A methionine on an exposed strand sits at the centre of this site on bacterial hypoxanthine phosphoribosyltransferase, an enzyme of purine salvage. Its greasy side chain lies near a loop tyrosine, while the strand around it offers backbone groups for hydrogen bonding. The binder is a 66-residue miniprotein with three helices. All structures and binding effects described here are predicted by computation, and none has been measured.

Target sequence: MQISRLKPVISDDEIKTAVKKLADEIRRDYLDKHPVLIGILKGSFMFLSDLIKELDAPVKIDFIRAASYGSDDYSSGKVMLTKDIDMSIKGMDVLVVEDIVDTGYTLQFIINRIKTQMPSSIKVCSLMDRPEKRTAAVKVDYAGFRLNKDVGFVVGYGLDYNEDYRYLHGIYEMVT

Starting binder sequence: GITLAEWVLEQIAQGKSDEQIIDGLEITFRVNQPVQETYPPPGDAWTEEDYQRDLKELKKLLKRFR

Predicted starting complex, target first:
Amino acid sequence: MQISRLKPVISDDEIKTAVKKLADEIRRDYLDKHPVLIGILKGSFMFLSDLIKELDAPVKIDFIRAASYGSDDYSSGKVMLTKDIDMSIKGMDVLVVEDIVDTGYTLQFIINRIKTQMPSSIKVCSLMDRPEKRTAAVKVDYAGFRLNKDVGFVVGYGLDYNEDYRYLHGIYEMVT
Amino acid sequence: GITLAEWVLEQIAQGKSDEQIIDGLEITFRVNQPVQETYPPPGDAWTEEDYQRDLKELKKLLKRFR
């Protein structure tokens, strides 16, 4: 059995450039607002950390996590909320922060959960977007990179395979 | 994926009370329901029967793990 190889997809320097550009766009759109950035655990944590440092402005943060329920894949549509937000977001401007959006089922569930808390607005920022794999009716408002559907499973910069590879500075494709 | 038992154990590890865990299942069920707008519901959404079955199992798991 061949062990997976890691093929570079996005370098550390490319990530730094993209995060700076995203921060400039978000800062412009949220001028004089104090948004709550909600990171989707666990994969978004590095991106969120670098993003708030580049924003260099008053923001609040929180975290949410959800998982597919049972042994079914995401196509079942059943999702369990495994860690909810801790703070009140009623009337706040919310920016959901994700590492990658493919089908969008988990993101759709999280947006629907956040909506029940009556925020003033919801937008989505994702480091990577793969819209050719989209099935759920969700929009990514700020994307750092758009990935071709032919790029395989990616790890690094917070993204994992069985909790491994999160520490890598860039994004790598696992090649079997 | 996560099973109901795994989910319950995670909620306990987070320090949640039985009432909070039961409320969490209800919130999850409601968020998975179709919006009351006039679009087709998802085919895989939890039914009321599925929810009641999972609620009964949740209460058994709480007795077992507590």

The methionine is the target's M80, and the tyrosine is its Y69. The binder surrounds M80 with I2, W7, T28 and W46. Along the same strand, the target's backbone forms hydrogen bonds with the binder at V79 (to N32), L81 (to W7 and T28) and T82 (to Q11 and Q14). To one side, the binder's E10 forms a salt bridge with the target's R65. To the other, the binder's second helix rests against a target helix bearing F109, N112 and R113. Each trial mutates the running best, which is at first the starting design.

## Trial 1: E10G/Q11M/L25I

With E10G/Q11M/L25I, the binder is predicted to bind worse. Glycine at position 10, in the first helix, gives up the salt bridge to the target's R65, and M11 rests against the target's T82 where glutamine made a backbone hydrogen bond. Position 25 only grazes the target's M80 before and after. The binder's W7 and T28 also lose their packing on T82 and F109, respectively. The lost polar contacts are a plausible cause, but the mutations cannot be judged separately, and none is kept.

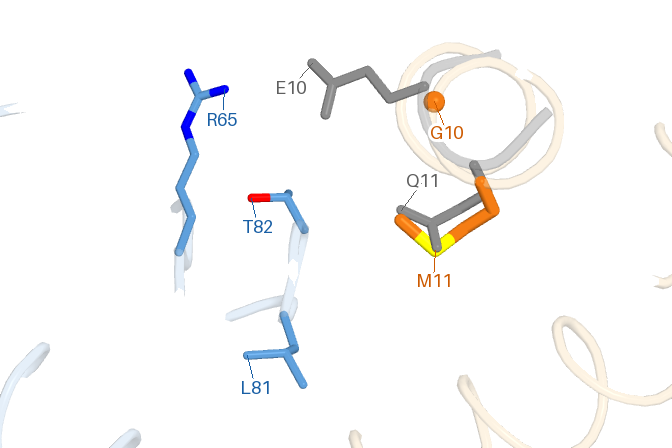
Q11M and E10G beside the target's R65, L81 and T82, with old side chains in gray, new ones in orange and target residues in blue. Throughout, dashed lines are the polar contacts of just the one model drawn; the text follows the consensus of the predictions, so the two can differ.

## Trial 2: Y39T

Y39T improves predicted binding and joins the running best. The position lies in the loop after the binder's second helix, and neither the large aromatic tyrosine nor the small threonine holds a steady contact with the target here. The contacts therefore leave the gain unexplained.

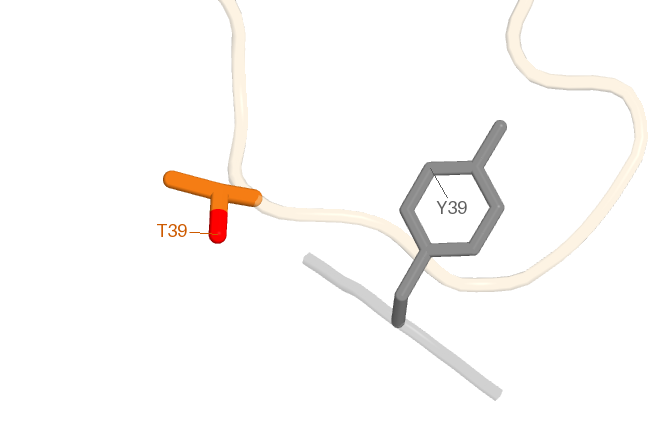
Y39T, with the old binder laid onto the new pose and no target residue near enough to draw.

## Trial 3: Q36N

Q36N weakens the modelled interaction and is dropped. Neither amide, in the binder's second helix, touches the target consistently, and the one new contact, between the binder's P42 and the target's G77, does not account for a loss. Asparagine generally suits helices less well than glutamine, which may be the cost.

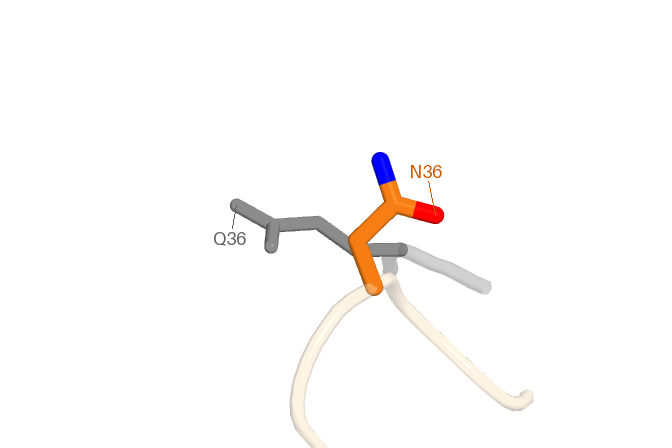
Q36N, with no target residue close enough to appear.

## Trial 4: K56A

After K56A, predicted binding is essentially unchanged. This position in the binder's third helix has no steady contact as lysine or alanine, so its charge seems to matter little to the interface. The running best keeps K56.

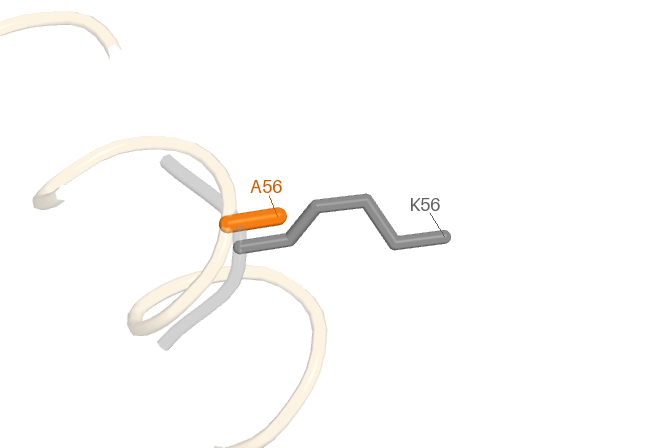
K56A, with no target residue within drawing range.

## Trial 5: I2Y

The I2Y variant is predicted to bind much worse. In the binder's N-terminal loop, I2 lies against the target's A67 and M80 while its backbone pairs with S68 and G70. Tyrosine keeps that packing and reaches T82, but the pairing with S68 disappears, as does the hydrogen bond from the binder's T28 to the target's L81. New contacts from the binder's T38 and T39 do not compensate. The ring probably takes too much room for those backbone bonds to form, and I2 stays.

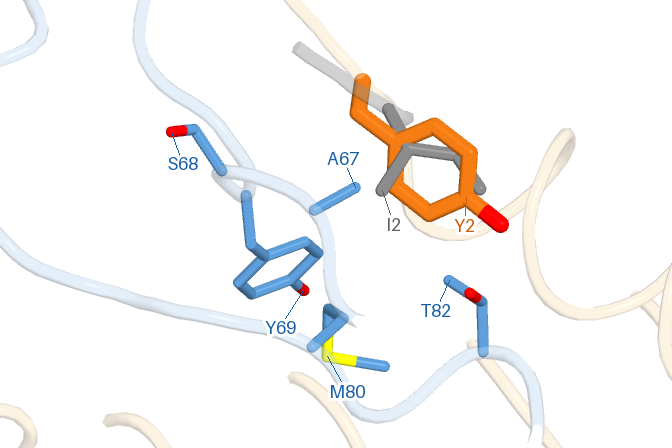
I2Y among the target's A67, S68, Y69, M80 and T82.

## Trial 6: E6D

E6D makes no appreciable difference to predicted binding. It shortens an acidic side chain in the binder's first helix, and neither version engages the target steadily. E6 is retained.

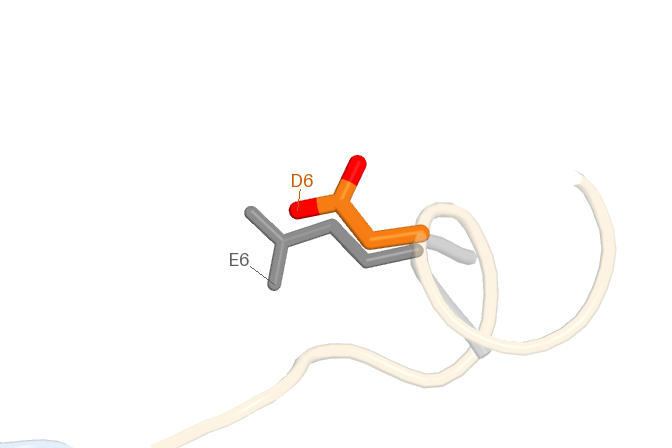
E6D, with no target residue near enough to show.

## Trial 7: Q14K

With Q14K, the modelled interaction gets much weaker. Lysine in the binder's first helix still hydrogen bonds to the backbone of the target's T82, but it brings a positive charge close to R65. The binder shifts, and its Q11 and T28 lose their bonds to the target's T82 and L81. Repulsion from the arginine is the likely trigger, and the mutation is discarded.

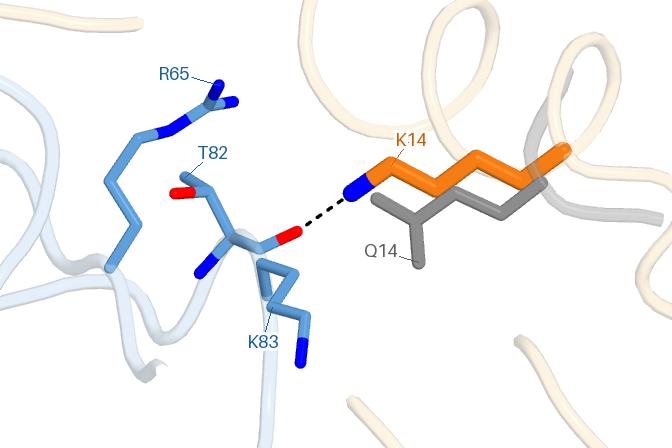
Q14K next to the target's R65, T82 and K83.

## Trial 8: N32I

N32I sharply reduces predicted binding. From the binder's second helix, N32 hydrogen bonds to the backbone of the target's V79 and leans on F109. Isoleucine cannot make that side-chain bond, and it settles against F109, N112 and R113 as the binder moves, bonding to N112 through its backbone. The binder's Q33 takes over at V79, but I27 leaves R113, V31 leaves F109 and T28 loses its bond to L81. The disruption of these neighbours may outweigh the new packing. N32 remains.

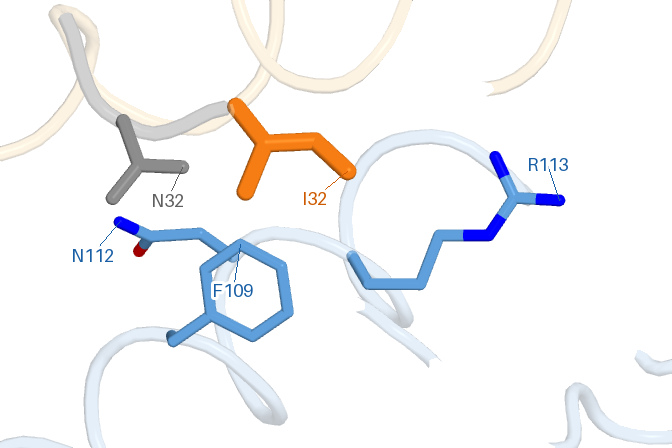
N32I with the target's F109, N112 and R113, the old binder laid onto the new pose.

## Trial 9: I27D/N32I/D44E

The combination I27D/N32I/D44E is predicted to bind far worse and is not kept. No reliable binding arrangement emerges, so new contacts cannot be read. Previously, the binder's I27 lay against the target's R113, N32 bonded to V79, and D44 only brushed the loop around S76. N32I was already damaging alone, so this trial says little about the other two mutations.

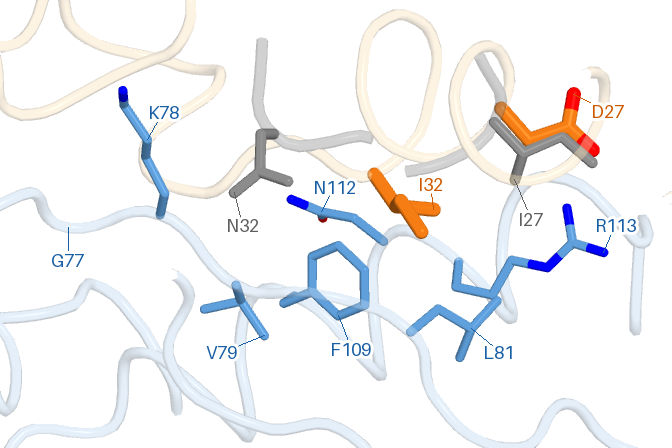
N32I and I27D, laid onto the earlier design's pose, with the target's G77, K78, V79, L81, F109, N112 and R113.

## Trial 10: Q14E/N32L/D44R

Q14E/N32L/D44R leaves predicted binding about level, and the running best stands. The binder's E14 loses the hydrogen bond to the target's T82, R44 has no steady partner, and L32 trades the V79 bond for the same contacts that isoleucine made. The binder shifts, losing its E10 salt bridge and the W7 and Q11 contacts with T82, while its F29 gains packing on the target's Y69 and K78, and its Q33 on K78.

The new packing may offset the losses. Losing the V79 bond is evidently not always costly, so the trouble with isoleucine could be its branching next to the backbone, although the accompanying mutations blur the comparison.

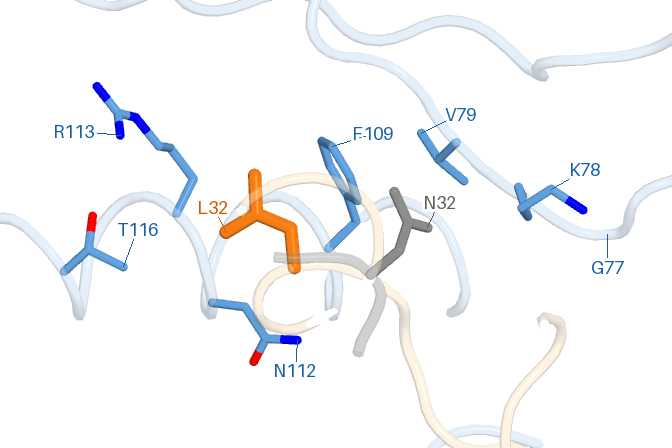
N32L with the target's G77, K78, V79, F109, N112, R113 and T116.

## Trial 11: G43P

Predicted binding holds steady with G43P. The glycine, in the binder's long loop, only skims the target's S75 and S76, and proline makes no lasting contact. The loop appears to accept a stiffer residue without benefit, so G43 stays.

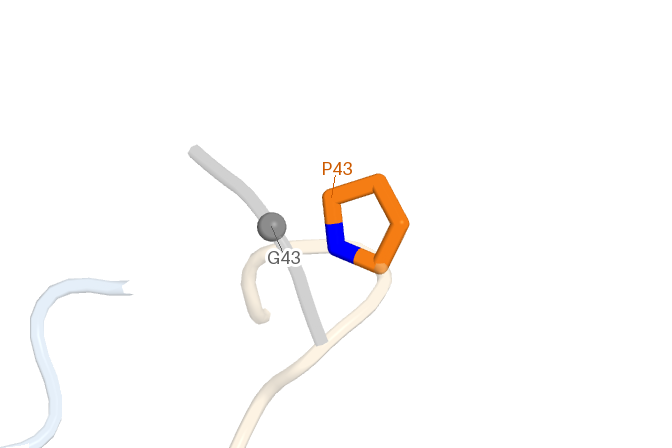
G43P, with the old binder laid onto the new pose and no target residue close enough to draw.

## Trial 12: T28E

T28E is predicted to bind much worse. T28, in the binder's second helix, nestles against the target's M80 and F109 and hydrogen bonds to the backbone of L81. With glutamate, the binder finds no dependable placement. A longer, charged side chain probably cannot fit this largely nonpolar spot or replace the hydroxyl as a hydrogen bond donor. The mutation is rejected.

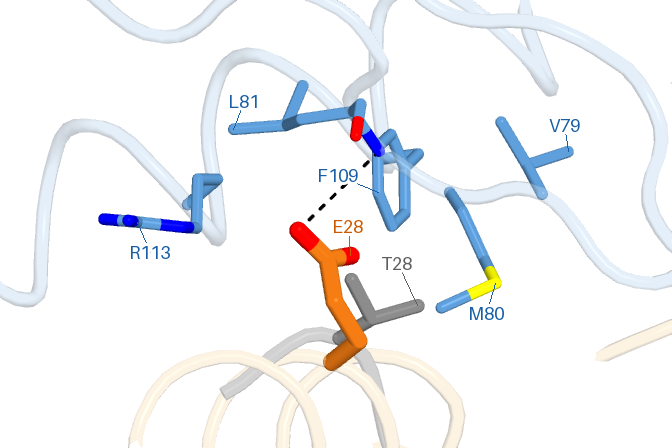
T28E amid the target's V79, M80, L81, F109 and R113.

## Trial 13: E10K

Under E10K, predicted binding falls steeply. The salt bridge from the binder's first helix to the target's R65 becomes a meeting of two positive charges. Lysine does rest against the target's T82, but the binder's T28 again loses its bond to L81. Together with Q14K, this suggests that positive charge is poorly tolerated near R65. E10 is kept.

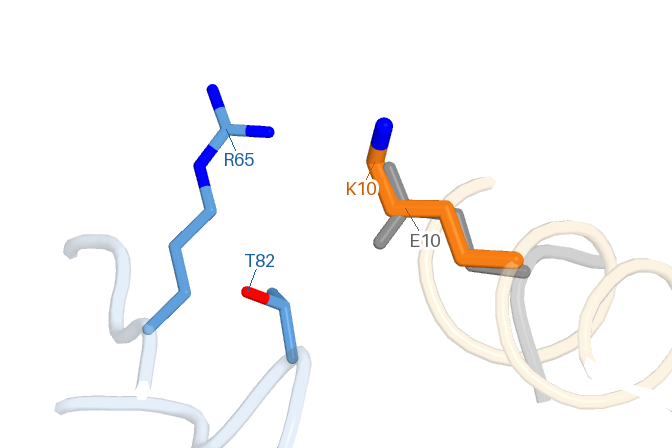
E10K beside the target's R65 and T82.

## Trial 14: D54F

D54F makes the modelled interaction far weaker. D54, in the binder's third helix, both hydrogen bonds to the target's Y69 and rests against it. Phenylalanine cannot make that bond and adds considerable bulk, either of which could explain why the variant has no convincing bound position. D54 stays.

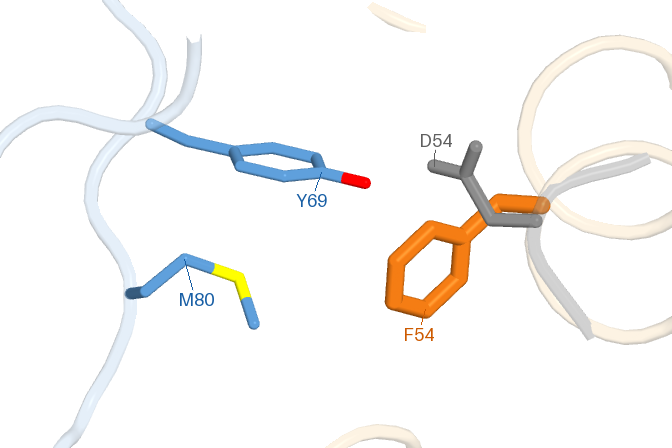
D54F, laid onto the earlier design's pose, with the target's Y69 and M80.

## Trial 15: L9K/T28S/L58A

The L9K/T28S/L58A variant is predicted to bind better, and all three mutations are carried forward. Positions 9 and 58, in the binder's first and third helices, have no steady target contact before or after. S28 keeps the packing on the target's M80 and the hydrogen bond to L81, while the contact with F109 goes. A small hydroxyl side chain thus seems sufficient here, but the contacts do not explain the gain, and no single mutation can be credited.

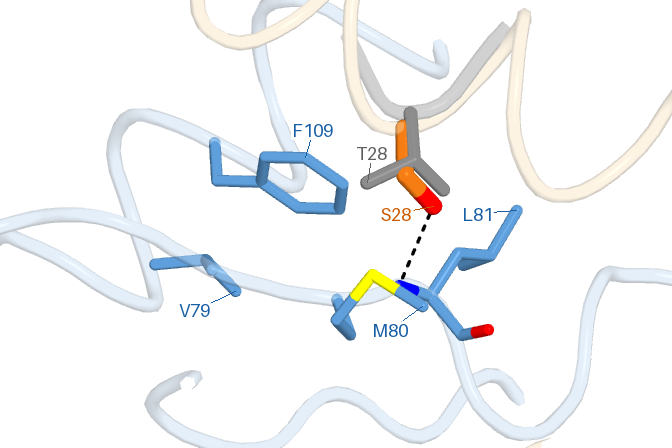
T28S with the target's V79, M80, L81 and F109.

## Trial 16: P34A

P34A strengthens the modelled interaction and enters the running best. Proline had no steady contact, and alanine only grazes the target's N112. The larger change is next door, where the binder's V35 now packs against the target's Y105, Q108 and F109, although I2 loses touch with M80. Proline interrupts a helix's backbone hydrogen bonding, so removing it plausibly lets the second helix sit more closely against the target helix.

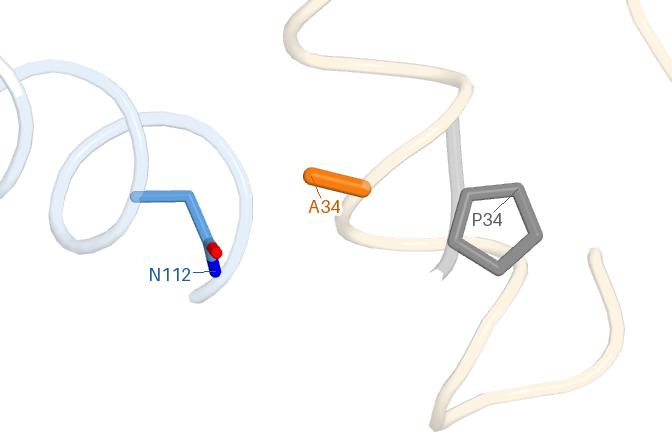
P34A near the target's N112.

## Trial 17: I2L/L4I/D54E

With I2L/L4I/D54E, predicted binding is reduced, and the set is dropped. The binder's L2 keeps the backbone pairing with the target's S68 and G70 but no longer packs on A67. I4 still lies against the target's Y69, and E54 keeps the hydrogen bond to Y69 without the packing. The binder's G1 gains a backbone bond to G70, but W7 loses T82, and V35 loses Y105 and F109. These conservative swaps appear to loosen the fit, though their shares are unknown.

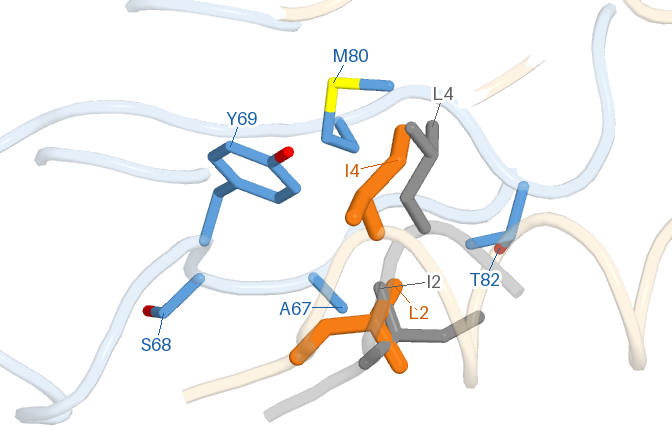
I2L and L4I with the target's A67, S68, Y69, M80 and T82.

## Trial 18: W46Y

W46Y leaves predicted binding much as it was. In the binder's long loop, tryptophan spans the target's Y69, K78 and M80, whereas the smaller tyrosine reaches only K78. The extra contacts seem to contribute little, but with no gain from the change, W46 remains.

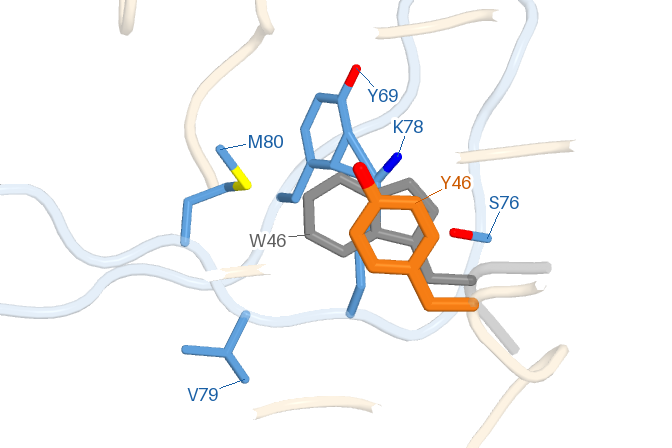
W46Y with the target's Y69, S76, K78, V79 and M80.

## What the predictions favor

The best design overall comes from trial 16 and carries L9K/T28S/P34A/Y39T/L58A. It is predicted to bind far better than the starting design, and its interface is modelled with confidence.

Final binder sequence: GITLAEWVKEQIAQGKSDEQIIDGLEISFRVNQAVQETTPPPGDAWTEEDYQRDLKEAKKLLKRFR

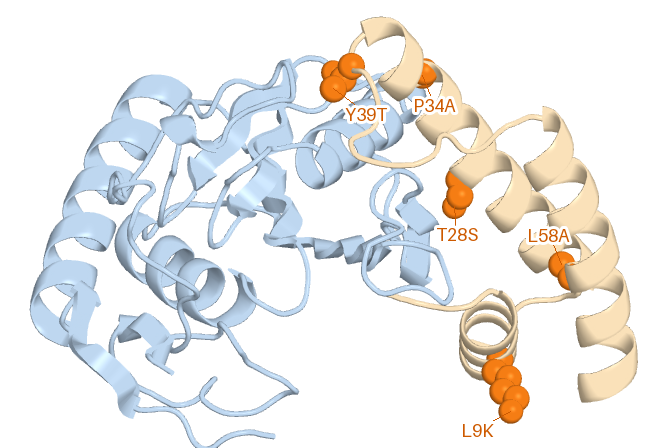
The whole final complex, with the target in pale blue, the binder in pale orange and side chains that differ from the start as orange spheres.

The predictions favor a binder that covers the target's M80 and hydrogen bonds to the backbone around it. W7 does both, and Q11, Q14 and N32 supply amides for the bonds at T82 and V79. Position 28 suits a small hydroxyl side chain, serine or threonine, whose bond to L81 disappears in several of the variants predicted to bind much worse.

Around that centre, the models prefer isoleucine at position 2, packing on the target's A67 with its backbone paired to S68 and G70, and aspartate at 54 to meet Y69. Glutamate at 10 complements R65. Along the target helix, they favor nonpolar I27, V31 and V35, with alanine in place of proline at 34. In the final design the binder's T38 and T39 extend this surface with hydrogen bonds to Q108, though the value of those bonds is untested.

The changes to avoid, by these predictions, are lysine at 10 or 14 near the target's R65, glutamate at 28, isoleucine at 32, asparagine at 36, and aromatic bulk at 2 or 54. Positions 6, 43, 46 and 56 tolerate the substitutions tried.